Researcher: The binder covers a patch of helix, strand and loop on a bacterial HTH HARE-type domain-containing protein.

The target sequence is: MTLHEAIIKLLKEKGTPMTTTEIANALNENKWYLKKDKSEITPFQIHGRTKNYDKLFRRLGNTVYLVTD

The starting design, an 85-residue minibinder, is: SIAELMAELRAEIESLIELIKSSNVTDEDLAMYNEFINLGRSLLKKAERVKKEGSKDEKAEVKEILRQARNAFIDLKEEQEAKNQ

Structure prediction before any mutation:
């Protein structure tokens, strides 16, 4: 599963928006997405991925929302 | 290099701090900026150790994280500059 798919799944399971730090911590814990080099997922990476996928995500401050439309 | 990326990140953190001082920043945005600044400073400490003592794999990882952090601070600054207009 890709990183953006993992973020979508996480937000859907929680049912509420999450901050970039909360998302990074949750994905490092649940291991739904694993980097090839086994490095940690950082809030910086979550910020960049959600910005690049702006048809799927919106952000207010560091809180990430799913786009439902 | 790690040293160049660290210098770039440090400069971007300082630039965001100066922008915050000259801006009307919401409480929500200030909390976000402080969180990212703290993360960036912690990353710089880790990067210094990795530069001096890290394996080849650790150095490659920290370079990528430094690039991600630099880009995040550039984005945050651009977002604040847009709000200031």
């Amino acid at each position: 599963m890709t990183l953006h798919e993992a973020i979508i799944k996480l937000l859907k399971e929680k049912g509420t928006p999450m901050t970039t730090t909360e998302i990074a911590n949750a994905l490092n814990e649940n291991k739904w997405y694993l980097k090839k080099d086994k490095s940690e997922i950082t809030p910086f990476q979550i910020h960049g991925r959600t910005k690049n996928y702006d048809k799927l995500f919106r952000r207010l401050g560091n809180t990430v929302y799913l786009v439902t439309d | 290099s790690i040293a160049e990326l660290m210098a770039e990140l440090r400069a971007e953190i300082e630039s965001l701090i100066e922008l915050i001082k000259s801006s009307n920043v919401t409480d929500e945005d200030l909390a976000m900026y402080n969180e990212f600044i703290n993360l960036g400073r912690s990353l710089l400490k880790k990067a210094e150790r990795v530069k001096k003592e890290g394996s080849k794999d650790e150095k490659a990882e920290v370079k990528e994280i430094l690039r991600q952090a630099r880009n995040a601070f550039i984005d945050l600054k651009e977002e604040q500059e847009a709000k200031n207009q």

Modeller: Binder helices 2 and 3 face that patch. All structures and binding effects here are computed predictions, not laboratory measurements.

Researcher: In binder helix 2, F36 rests on target F44 and N62, and G40 grazes F44. Is F to D at position 36, with G to V at 40, expected to increase affinity?

Modeller: No, a large decrease is expected, with no reliable placement. Burying a charge against an aromatic ring is probably costly, and valine may add crowding.

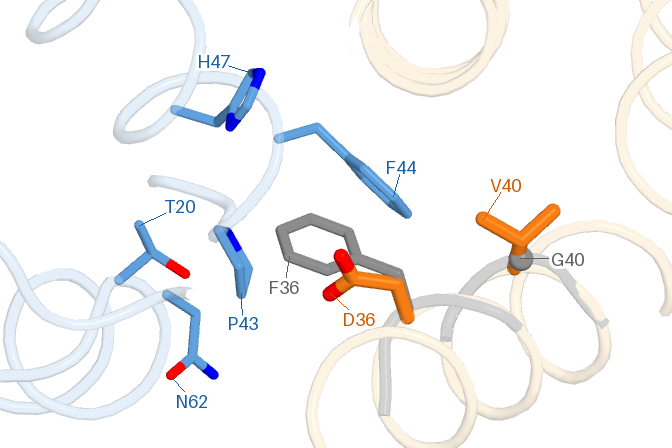
F36D and G40V on the earlier pose, with old side chains gray, new ones orange and target residues, including F44 and N62, blue. These views use one predicted model apiece and draw its polar contacts as dashes; only those that persist from model to model count as bonds in the text.

Researcher: Binder M32 touches target G61 and N62, I65 touches target T42, and A69 target F44. I'm tempted to drop M to E at 32, I to N at 65 and A to Y at 69. Would I miss a better binder?

Modeller: No, drop it; predicted binding falls steeply, and the docking is uncertain. Lost hydrophobic contact or tyrosine's bulk could be responsible.

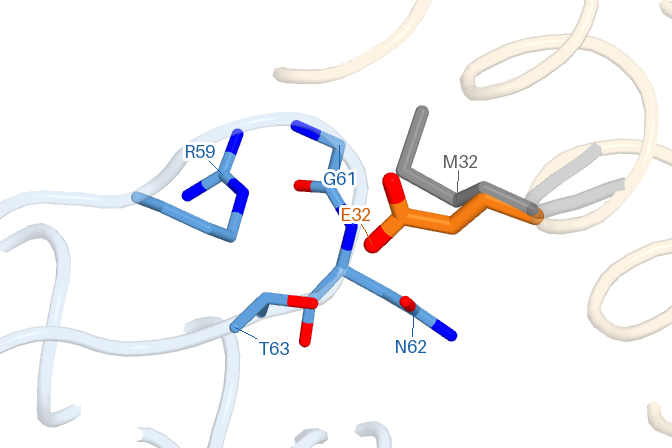
M32E on the earlier pose, near target G61 and N62.

Researcher: In helix 3, Q68 hydrogen-bonds to target T42 and touches Q45, while A72 meets target F44. Evaluate Q to E at 68 with A to V at 72: better, worse or equivalent?

Modeller: Better, as modelled, so this becomes the current lead. E68 keeps those contacts, V72 additionally reaches target H47, and binder F36 and F73 settle against target P43 and F44, respectively. Snugger packing may explain it, though neither replacement is isolated.

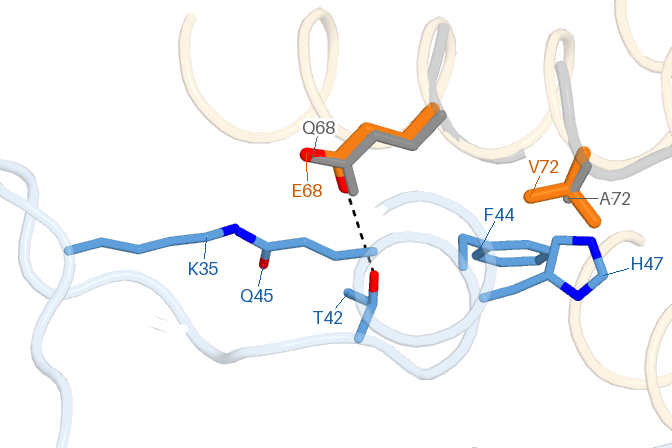
Q68E and A72V with target T42, F44, Q45 and H47.

Researcher: L5, in helix 1, has no lasting target contact, and E68 has that hydrogen bond to target T42. Could you check whether L to M at 5 with E to D at 68 gives a stronger partner?

Modeller: Yes, a stronger one is predicted, and both carry forward. The shorter D68 lies against target F44 instead of T42 and Q45. These contacts don't explain the gain.

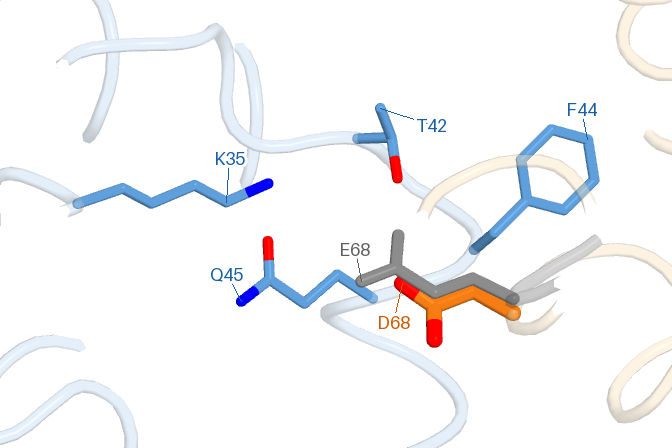
E68D with target T42, F44 and Q45.

Researcher: In helix 3, E61 touches target S39, and A69 target F44. Does the variant with E to R at 61 and A to F at 69 hold on more tightly?

Modeller: Seemingly not; its modelled grip loosens greatly, leaving no dependable pose. As with tyrosine, a ring at 69 may not fit.

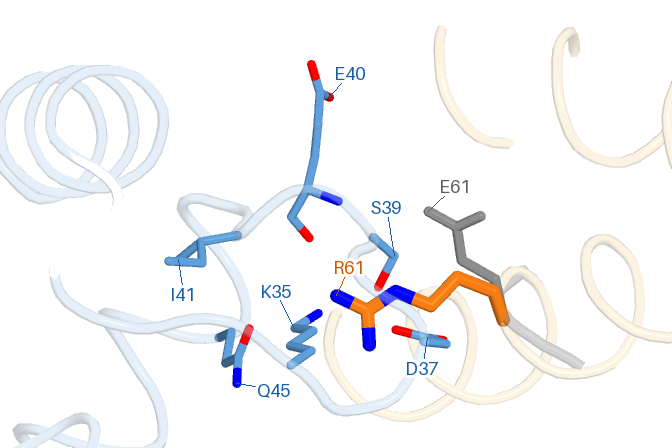
E61R on the earlier pose, near target K35, D37 and S39.

Researcher: In helix 2, M32 covers target G61 and N62, and L39 target P43 and F44. Is M to H at 32 with L to M at 39 expected to increase affinity?

Modeller: No, a large decrease is expected. The binder shifts, H32 loses steady contact, M39 keeps only target F44, and binder E35 loses its hydrogen bonds to target T21 and N62. The original pair probably helps seat this helix.

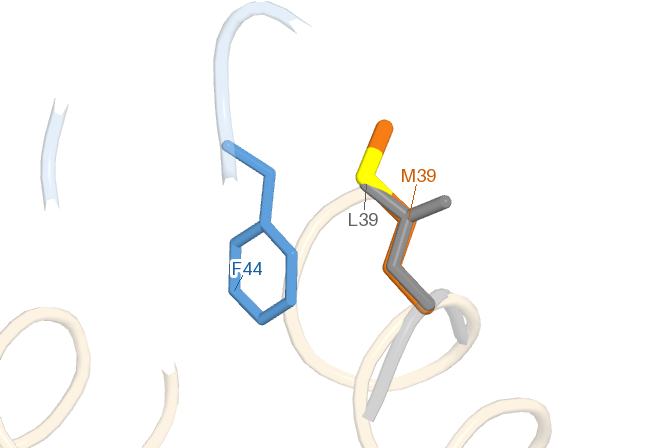
L39M beside target F44, with the old binder overlaid on the new pose.

Researcher: M32 sits on that same target loop, D68 on target F44, and V72 on target F44 and H47. Would dropping M to T at 32, D to W at 68 and V to H at 72 forfeit a better binder?

Modeller: No, predicted binding is far worse, with no trustworthy arrangement. The larger rings may crowd target F44.

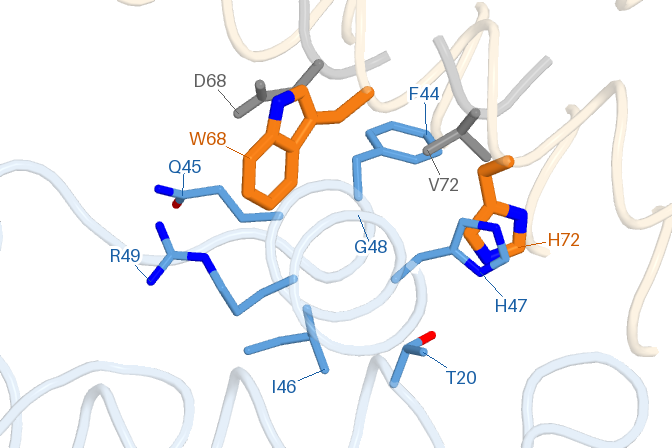
D68W and V72H with target F44, Q45 and H47.

Researcher: L39 meets target P43 and F44, E64 lies near the like-charged target D37, and D68 meets target F44. Evaluate L to A at 39, E to Q at 64 and D to W at 68.

Modeller: A far worse binder is predicted, and its placement is unclear. Any relief of repulsion is probably outweighed by lost leucine packing or tryptophan's size.

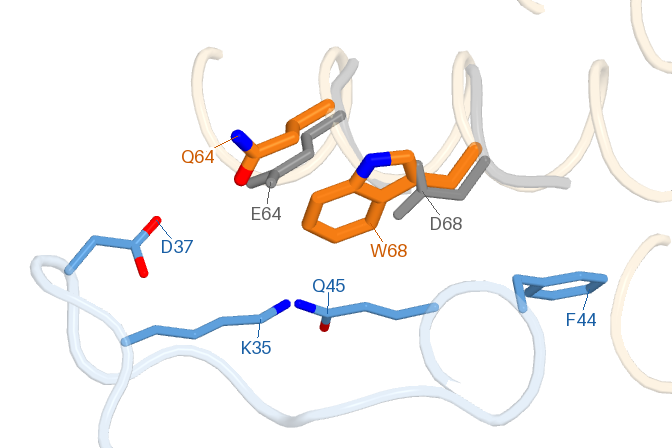
D68W and E64Q with target K35, D37 and F44.

Researcher: In helix 3, F73 brushes target F44, and E79 forms a salt bridge with target R59. Could you check whether F to V at 73 with E to Y at 79 makes a stronger partner?

Modeller: No, a much weaker one is predicted. V73 loses contact, Y79 only skims target G61, and target R59 pairs with binder D75. Losing either the ring or the acid could matter.

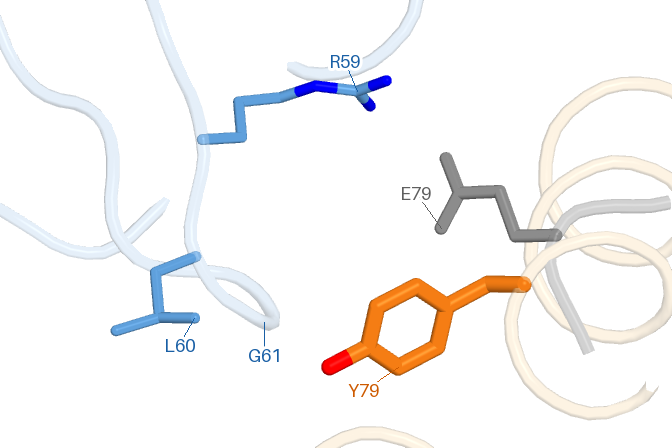
E79Y with target R59, L60 and G61.

Researcher: E12, in helix 1, makes no regular target contact, while G40 grazes target F44 and D68 rests on it. Does E to L at 12, with G to S at 40 and D to E at 68, tighten the hold?

Modeller: Seemingly yes, by prediction, and this becomes the current lead. L12 stays off the target, and S40 still grazes it. E68 forms a salt bridge with target K35, hydrogen-bonds to T42 and touches F44 and Q45, while binder I65 gains target F44. Glutamate's reach may help here, but the reverse replacement was also part of an improvement, so it cannot take sole credit.

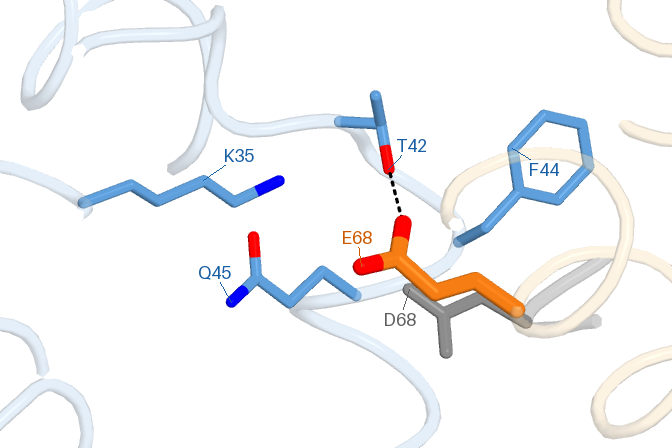
D68E with target K35, T42, F44 and Q45.

Researcher: D29, in helix 2, skims target G61. F36 now nestles among target P43, F44, H47 and N62, and A69 meets target F44. Should D to N at 29, F to V at 36 and A to V at 69 raise affinity?

Modeller: No, a large decrease is expected. N29 and V69 keep their contacts, but V36 only brushes target F44 and N62. Valine probably underfills the ring's space.

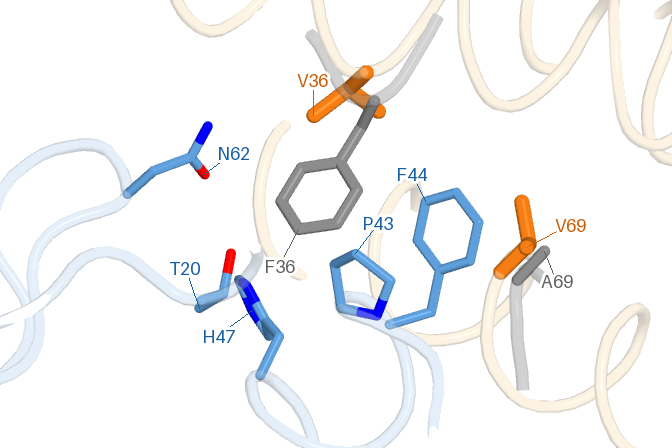
F36V and A69V with target P43, F44, H47 and N62.

Researcher: E35 hydrogen-bonds to target T21 and N62. D75, in helix 3, hydrogen-bonds to target H47 and pairs with K51. Would skipping E to L at 35 with D to E at 75 mean missing a better binder?

Modeller: No, predicted binding declines. L35 makes only glancing contacts, and E75 moves its salt bridge to target R59. Leucine's side chain cannot hydrogen-bond, which likely contributes.

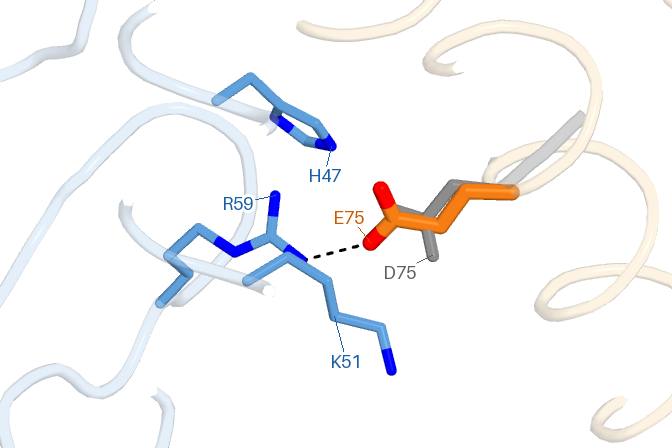
D75E with target H47, K51 and R59.

Researcher: M32 covers target G61 and N62, L43 in helix 2 grazes target F44, and D75 holds target H47 and K51. Evaluate M to L at 32, L to M at 43 and D to Y at 75.

Modeller: Far worse, as modelled. L32 keeps its contacts and M43 has none that last. Y75 touches target H47 and K51 and hydrogen-bonds to R59, but the salt bridges from binder positions 75 and 79 vanish, plausibly a costly trade on this basic patch.

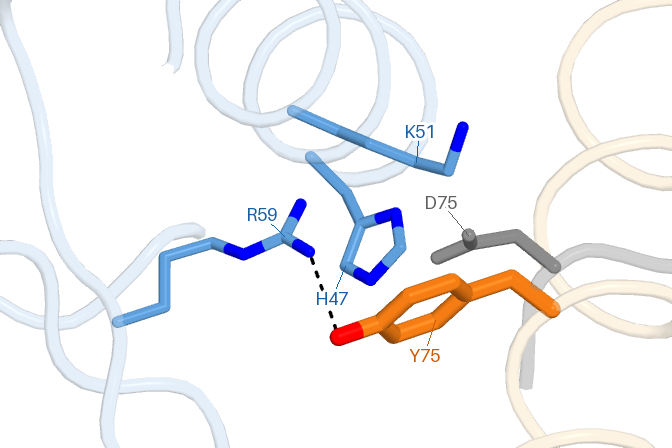
D75Y with target H47, K51 and R59.

Researcher: With F36 amid target P43, F44, H47 and N62, and D75 paired with target K51, could you check whether F to M at 36 plus D to Y at 75 gives a stronger partner?

Modeller: No, a much weaker one is predicted. M36 reaches only target F44, and Y75 touches target H47 and K51 without the polar bonds. Both losses may count.

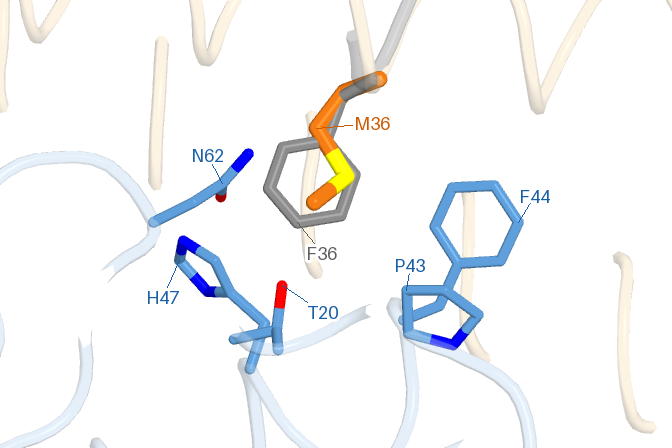
F36M with target P43, F44, H47 and N62.

Researcher: L39 lies against target P43 and F44, and F73 brushes the latter. Does L to I at 39 with F to Q at 73 grip more tightly?

Modeller: Seemingly not; the computed grip is far looser. I39 keeps the same partners and Q73 loses only a faint contact, so the contacts explain little. F73 might support the binder's own fold.

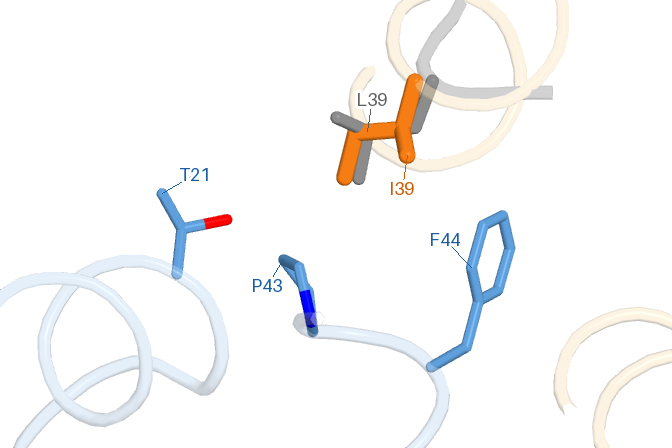
L39I with target T21, P43 and F44.

Researcher: E35 bonds to target T21 and N62, while S40 and L43 skim target F44. Are E to I at 35, S to N at 40 and L to E at 43 expected to increase affinity?

Modeller: No, a large decrease is expected. The binder docks differently, with I35 grazing target F44, N40 out of contact and E43 near target D37. Lost hydrogen bonds and charge repulsion are plausible causes.

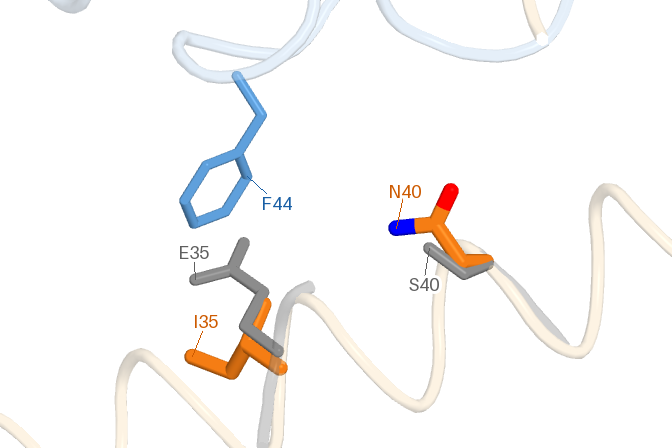
E35I and S40N near target F44, with the old binder overlaid on the new pose.

Researcher: E35 has those same bonds, and F36 its place among target P43, F44, H47 and N62. I'm tempted to drop E to D at 35 with F to W at 36. Would I miss a better binder?

Modeller: No, predicted binding is about the same, so the current lead stays. D35 only brushes target N62, whereas W36 keeps the ring's contacts, adds target T20 and hydrogen-bonds to N62. A gain may offset a loss.

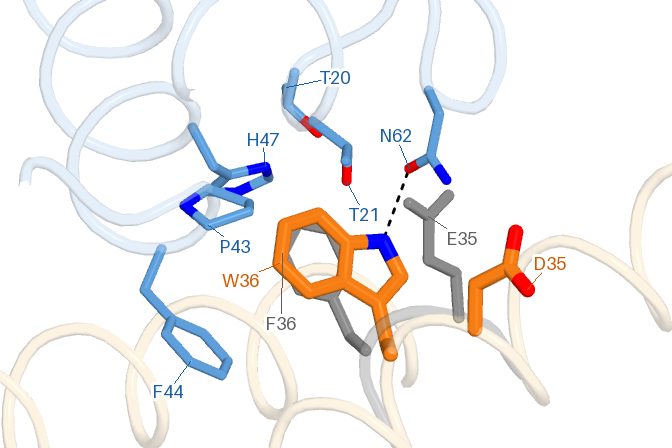
F36W and E35D with target T20, T21, F44 and N62.

Researcher: Which design is best overall?

Modeller: The current lead, carrying L5M, E12L, G40S, Q68E and A72V, is predicted to bind far better than the start.

Its sequence is: SIAEMMAELRALIESLIELIKSSNVTDEDLAMYNEFINLSRSLLKKAERVKKEGSKDEKAEVKEILREARNVFIDLKEEQEAKNQ

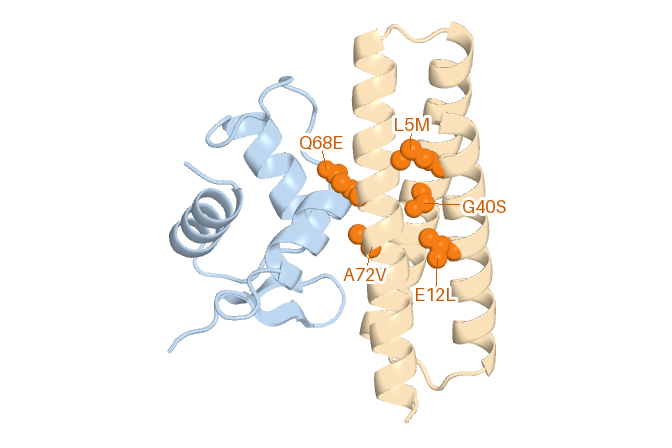
The final complex, with the target pale blue, the binder pale orange and side chains that differ from the start as orange spheres.

Researcher: What does this target want from a binder?

Modeller: The predictions favor a hydrophobic cradle around target F44: an aromatic ring at binder position 36, leucine at 39, isoleucine at 65, alanine at 69 and valine at 72, with F73 nearby and M32 over target G61 and N62.

Around it they favor acids: E35 for target T21 and N62, E68 for target K35 and T42 (though aspartate also serves at 68), D75 for target H47 and K51, and E79 for target R59.

Because the replacements come in groups, individual preferences are inferences. Still, the predictions argue against losing the rings at 36 or 73, putting bulky rings at 68 or 69, and removing the acids at 35, 75 or 79.